Interviewer: The target is cyclic pyranopterin monophosphate synthase: MLTHIDTNGNAQMVDITEKNITQRLALATGLINMKYETLSLIQSQGHKKGDVLTVAKIAGIQAAKNTSNLIPLCHPISITGIEINFIIDMSASSITCTAKVECAGQTGVEMEALAAVSICLLTIYDMCKAVDRGMCISEIKLLEKSGGKAGDWMAR

The starting minibinder is: MIDTPEKLQGVLRLYRMIEPEEVEEREEAKSVLRRMVAILREVERKYGVDYGVDYDAILREIQ

Co-folded model of the target and the binder:
Amino acid sequence: MLTHIDTNGNAQMVDITEKNITQRLALATGLINMKYETLSLIQSQGHKKGDVLTVAKIAGIQAAKNTSNLIPLCHPISITGIEINFIIDMSASSITCTAKVECAGQTGVEMEALAAVSICLLTIYDMCKAVDRGMCISEIKLLEKSGGKAGDWMAR
Amino acid sequence: MIDTPEKLQGVLRLYRMIEPEEVEEREEAKSVLRRMVAILREVERKYGVDYGVDYDAILREIQ
Repeated sequence: MLTHIDTNGNAQMVDITEKNITQRLALATGLINMKYETLSLIQSQGHKKGDVLTVAKIAGIQAAKNTSNLIPLCHPISITGIEINFIIDMSASSITCTAKVECAGQTGVEMEALAAVSICLLTIYDMCKAVDRGMCISEIKLLEKSGGKAGDWMAR
Repeated sequence: MIDTPEKLQGVLRLYRMIEPEEVEEREEAKSVLRRMVAILREVERKYGVDYGVDYDAILREIQ
């Protein structure tokens, strides 16, 4: 379907498929391992999920919003939703971070989800490195994307 | 142990990045900053150290 533009190059049909705004979603995950004592300290900051995880979540949200400033080939994107969750596993001595990012737009948000996870985990490292320099960040990966021309994808 | 003057300044910089309309994030960051300030002031009082931090200016900023 095309809109007319034209005499001398004036009016032409706009290709509406090039301007399709779709809902896009990406889900990413990553892991940080640490000493049991370090994880116990993160949990025992009293009140609820401690200040470490709160600061990490906020940092991850800001990283998702600012991904184009860090990853030069990413375009600025207006994120419509972001949800960051942490899962503490005392037996594995680890924290798993997941980030779900949504937008309505013409490009996907995979890099925004990956950046959110990455900065969450780096923030945990930075806040706790005085007591545990051996923490190890690993398994940063995309779990799922949906929307867009390339279709949906899920990790196996 | 994770509450140092350097980390306090870092969380303050993060707070300043949060848009005013993101009320929930801002309140979470303020809550963390208030606790960090309280901890660092107590360390200064108990051990006689001076970190050179203007705690009252921070507390005014995050009211």

Designer: All structures and binding effects here are predicted by computation, not measured in a laboratory.

Interviewer: The first trial is L14Y. The binder's L14, in helix 1, rests against the target's I58, A59 and Q62. What does tyrosine do there?

Designer: Predicted binding is much weaker, and the variant cannot be placed reliably on the target. A bulky ring with a hydroxyl group probably fits poorly on this largely nonpolar patch. The starting design remains the incumbent.

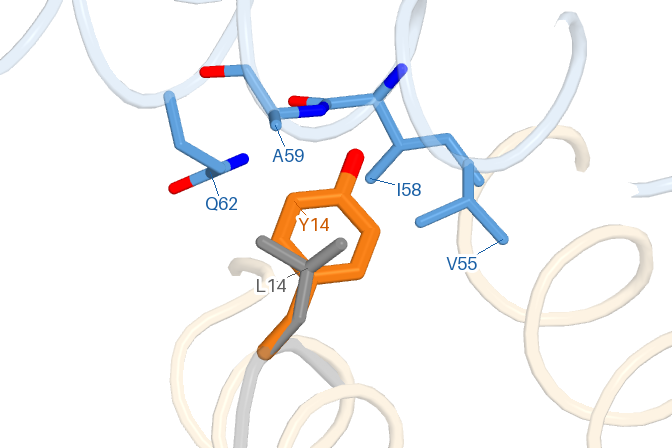
L14Y overlaid on the earlier pose near V55, I58, A59 and Q62, with the old side chain gray, the new one orange and target residues blue. Only one of the repeated predictions is pictured each time, with dashes for its possible hydrogen bonds; some don't hold up in repeat predictions, and the text doesn't count them.

Interviewer: Next come E28D, A29Y and V32L, all in helix 2. E28 forms a salt bridge with the target's K57, A29 grazes I58, and V32 lies against D51, T54 and V55.

Designer: Together they are predicted to destabilize the complex severely, leaving no dependable binding arrangement. Aspartate may fall short of K57, or the larger residues may crowd the target helix, but the trial cannot separate these effects.

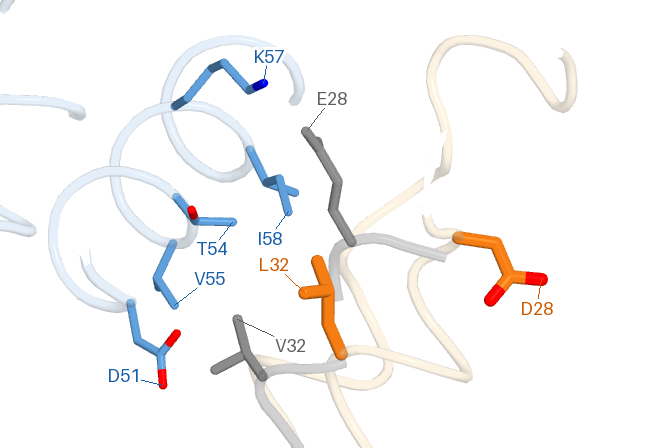
V32L and E28D overlaid on the earlier pose, with target residues D51, T54, V55, K57 and I58.

Interviewer: What about L14M, E25S and E28P? Besides the L14 and E28 contacts, this involves E25, which touches the target's I61 and pairs with K65.

Designer: This variant is predicted to bind far more weakly, and its position is uncertain. Two acidic partners for target lysines disappear, and proline can disrupt a helix. Any of the changes could contribute.

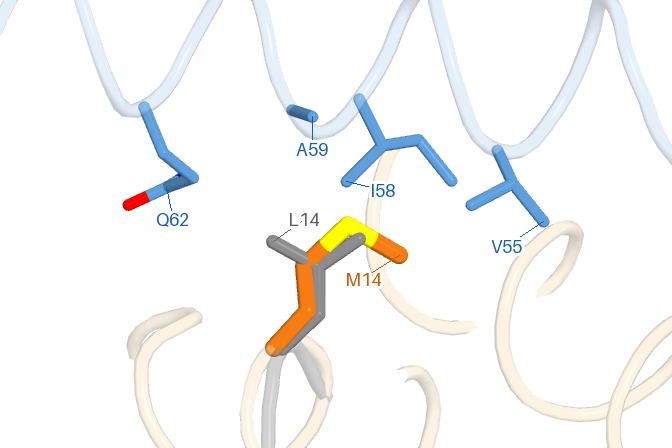
L14M overlaid on the earlier pose, beside the target's V55, I58, A59 and Q62.

Interviewer: And E25R alone, reversing the charge beside the target's I61 and K65?

Designer: Predicted binding is much weaker, with no trustworthy pose. Arginine brings positive charge to a surface that already carries K57 and K65, so repulsion is a likely cause.

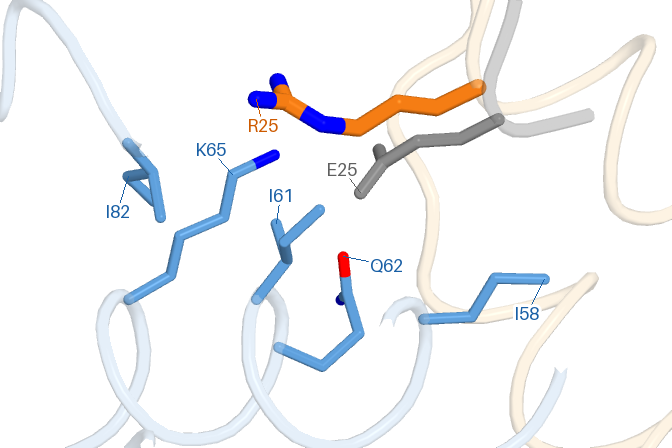
E25R with the target's I58, I61, Q62, K65 and I82.

Interviewer: V32H replaces the valine that sits against the target's D51, T54 and V55. How does that fare?

Designer: It is predicted to destabilize the complex greatly, and no clear docking emerges. Valine is compact and nonpolar, and the larger, polar imidazole probably cannot settle into the same space.

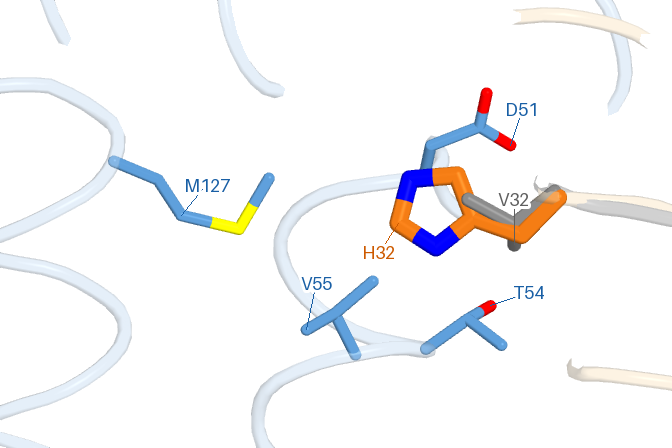
V32H overlaid on the earlier pose, near the target's D51, T54, V55 and M127.

Interviewer: M1A shortens the binder's first residue, which lies in a loop and touches the target's L41.

Designer: The variant is predicted to bind much more weakly and has no reliable placement. Methionine's long, flexible side chain may anchor this end of the binder on a hydrophobic surface that alanine cannot reach.

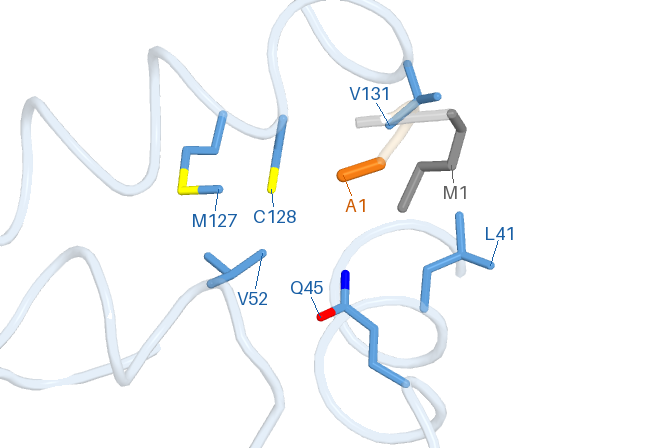
M1A overlaid on the earlier pose, with target residues L41, Q45, V52, M127, C128 and V131.

Interviewer: M17, in helix 1, only brushes the target's Q62 and N66. What happens with M17F?

Designer: Predicted binding is weaker. Phenylalanine keeps just a faint contact with Q62. The contacts explain little, though a large hydrophobic ring may be ill suited to these polar neighbors.

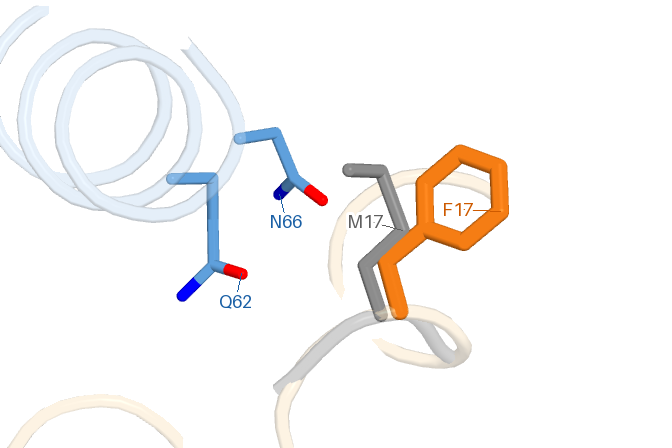
M17F beside the target's Q62 and N66.

Interviewer: E25L puts a nonpolar residue in place of the glutamate that touches I61 and pairs with K65 on the target.

Designer: Predicted binding is about the same, so the incumbent stays. Leucine loses the salt bridge but lies against both I58 and I61, while the binder's V32 loses touch with V55. The added hydrophobic contact may offset the losses, which suggests that position 25 need not be acidic.

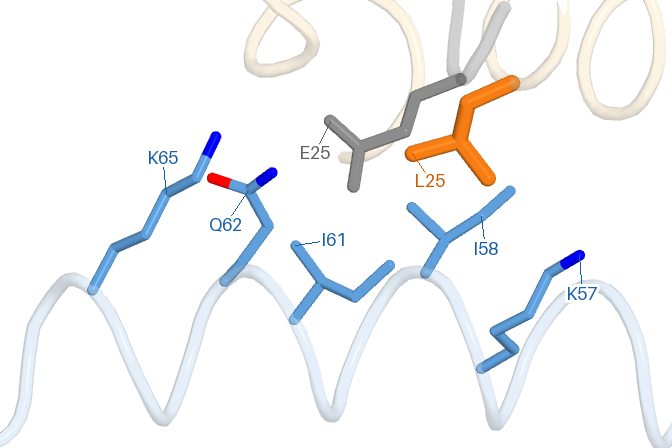
E25L among the target's K57, I58, I61, Q62 and K65.

Interviewer: Now E25L comes with E22D and V32A. The binder's E22, in the loop between helices 1 and 2, also pairs with the target's K65, and V32 covers D51, T54 and V55.

Designer: The combination is predicted to bind more weakly. D22 keeps the salt bridge, L25 again meets I58 and I61, and M17 gains a backbone hydrogen bond to Q62. However, A32 hardly reaches the valine's partners. That lost packing is a plausible cause, although V32A is not isolated.

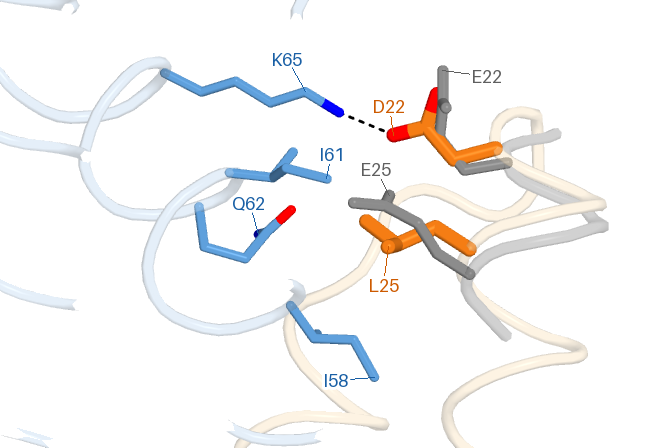
E25L and E22D with the target's I58, I61, Q62 and K65.

Interviewer: What does A29H do, where the helix 2 alanine just skims the target's I58?

Designer: Predicted binding is far weaker, and the pose becomes uncertain. A light contact does not necessarily mean spare room. Alanine may let the helices approach closely, which would also fit the earlier result for the variant containing A29Y.

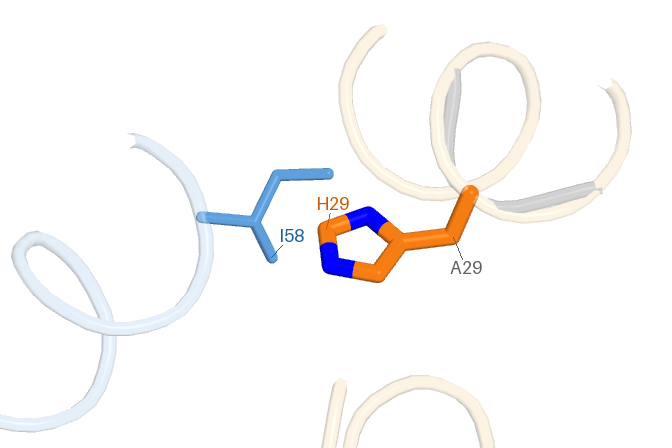
A29H overlaid on the earlier pose, next to the target's I58.

Interviewer: I2L swaps one isomer for another in the binder's opening loop, where isoleucine touches the target's M127.

Designer: This change is predicted to stabilize the complex, and the variant becomes the incumbent. L2 reaches D51 and V52 as well as M127, and M1 gains contact with V52. The binder's K7 trades its bonds to D126 for a hydrogen bond to the M127 backbone and moves away from the like charge of K129, though R35 comes close to the target's K48. Leucine branches farther from the backbone, which probably lets it fill this site better.

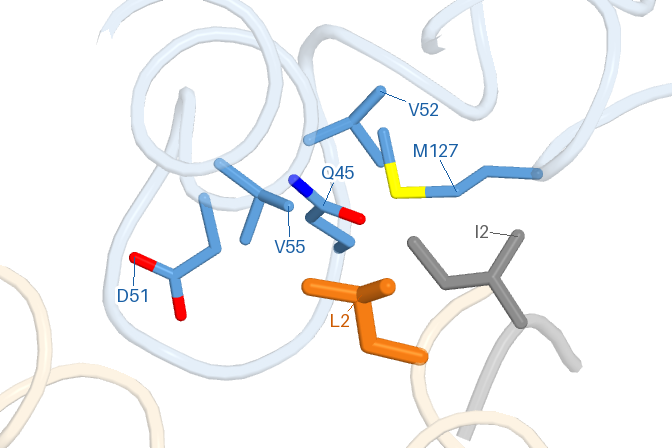
I2L with the old binder overlaid on the new pose, showing target residues Q45, D51, V52, V55 and M127.

Interviewer: On that incumbent, I18F changes a loop residue that leans on the target's I58.

Designer: It is predicted to bind more weakly. The ring touches I58, I61 and Q62, but the binder's L2 loses V52 and E22 loses a hydrogen bond to Q62. The extra bulk may shift the binder, gaining local contact at a cost elsewhere.

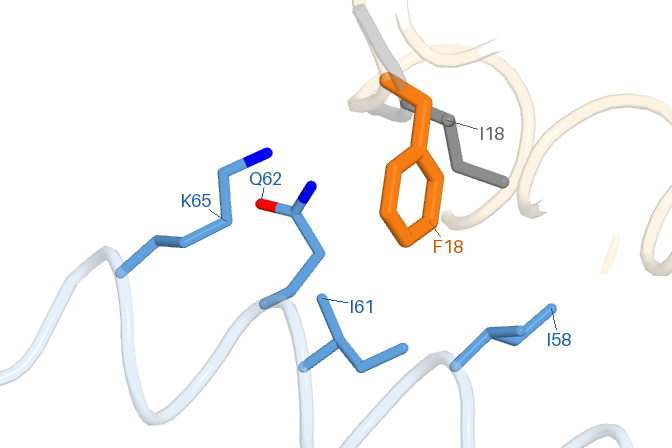
I18F against the target's I58, I61, Q62 and K65.

Interviewer: Then there are L2K, L14I and E25F. In the incumbent, L2 meets the target's D51, V52 and M127, L14 meets I58 and A59, and E25 meets I61.

Designer: They are predicted to destabilize the complex greatly, with no credible pose. Lysine puts a charge into a mostly hydrophobic site, isoleucine moves the branch point at 14, and phenylalanine adds bulk. Their separate effects are unknown.

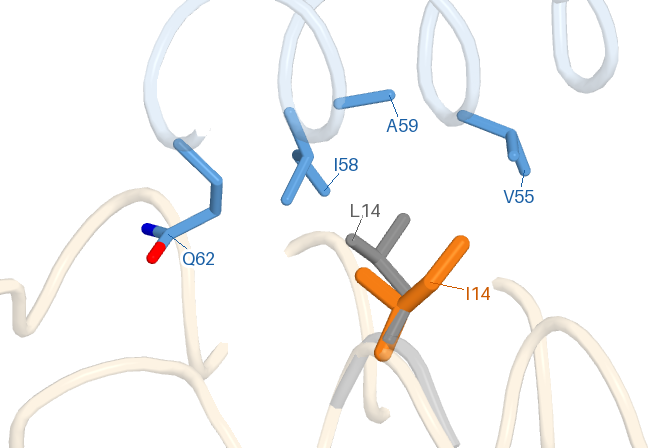
L14I overlaid on the earlier pose, near the target's V55, I58, A59 and Q62.

Interviewer: R35, in helix 2, forms a salt bridge with the target's D51 and lies against H47 and the similarly charged K48. What follows from R35E?

Designer: Predicted binding is much weaker. Glutamate touches only G50, and the salt bridge is gone. The binder's L2, I18 and V32 also lose contact with V52, I58 and D51, respectively. Pairing with D51 seems to matter more than relieving repulsion from K48.

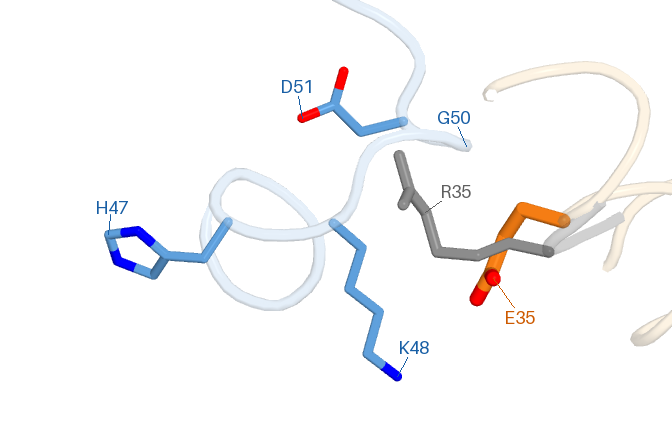
R35E with the target's H47, K48, G50 and D51.

Interviewer: L14F offers a ring without tyrosine's hydroxyl, where leucine contacts the target's I58 and A59.

Designer: This variant is predicted to bind far more weakly, and its placement is unreliable. So the hydroxyl alone is unlikely to explain L14Y. The size or flat shape of the ring is the more probable obstacle.

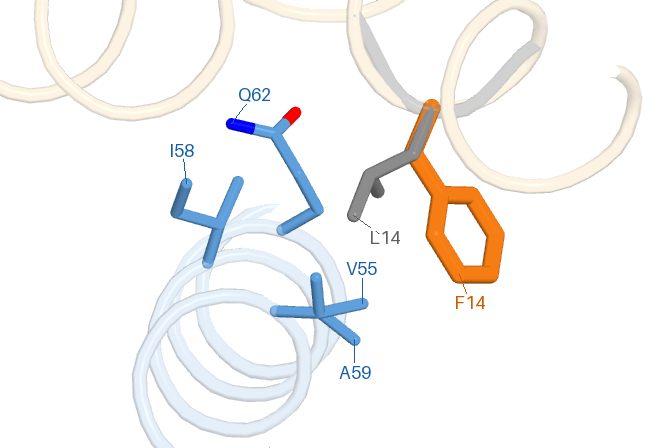
L14F overlaid on the earlier pose, beside the target's V55, I58, A59 and Q62.

Interviewer: And L14A, which puts a small side chain against the same I58 and A59?

Designer: Again predicted binding is much weaker, without a well-defined pose. Alanine presumably leaves a gap where the rings are too large. The site appears to need something close to leucine's size and shape.

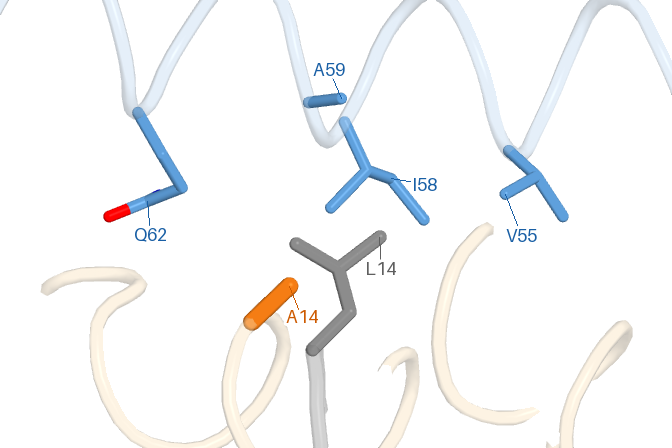
L14A with the target's V55, I58, A59 and Q62.

Interviewer: How about E19P, E25Q and I39Y together? E25 touches the target's I61, while E19 in the loop and I39 in helix 2 make no lasting contact.

Designer: The variant is predicted to bind more tightly, and all three changes pass into the new incumbent. Q25 keeps I61 and adds a hydrogen bond to Q62, Y39 reaches the target's K48 and K49, and P19 grazes Q62, although M1 loses V52. Tyrosine may extend the interface along the lysine side chains, and proline may stiffen the loop, but no single change can take the credit.

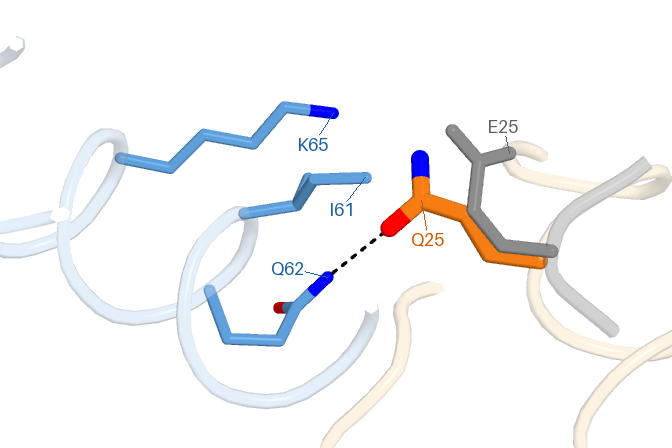
E25Q near the target's I61, Q62 and K65.

Interviewer: M17N puts a small polar residue in place of the methionine that lightly touches the target's Q62.

Designer: It is predicted to stabilize the complex and is carried forward. N17 itself still only brushes Q62. Elsewhere, M1 gains the target's I42, and L14 gains V55 and a backbone hydrogen bond to Q62, while Q25 loses its bond to Q62. The benefit looks indirect, perhaps because a smaller residue lets helix 1 settle closer, which would also fit the result for M17F.

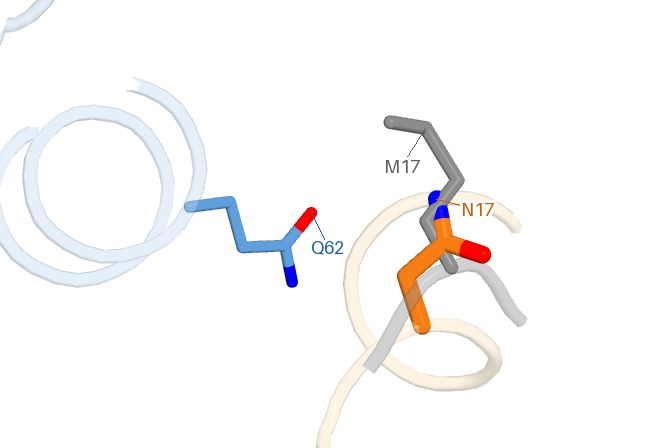
M17N next to the target's Q62.

Interviewer: Which design is best overall?

Designer: That incumbent, carrying I2L, M17N, E19P, E25Q and I39Y. It is predicted to bind much more tightly than the starting design, and its interface is modelled with confidence. Its sequence is: MLDTPEKLQGVLRLYRNIPPEEVEQREEAKSVLRRMVAYLREVERKYGVDYGVDYDAILREIQ

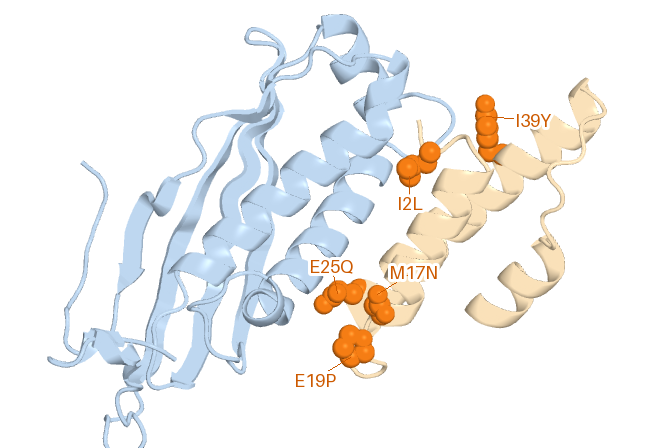
The whole final complex, with the target pale blue, the binder pale orange and side chains that differ from the start as orange spheres.

Interviewer: What does this target want from a binder?

Designer: The predictions favor well-fitted aliphatic side chains along the target helix that carries V55, I58 and A59. The binder's V11, L14, I18 and V32 line that helix, and L14 tolerates none of the replacements tried. At the binder's tip, they favor a long hydrophobic M1 against L41, I42 and C128, and leucine at 2 against D51, V52 and M127, with K7 bonding to the M127 backbone.

Around this core, the favored design pairs opposite charges: the binder's R35 with the target's D51, E28 with K57, and E22 with K65. Position 25 accepts glutamate, leucine or, alongside P19 and Y39, glutamine. Position 17 does best with the small, polar asparagine, and 29 with alanine.

The predictions argue against aromatic rings at 14, 17, 18, 29 and 32, trimming 1 or 14 to alanine, positive charge at 25 and negative charge at 35.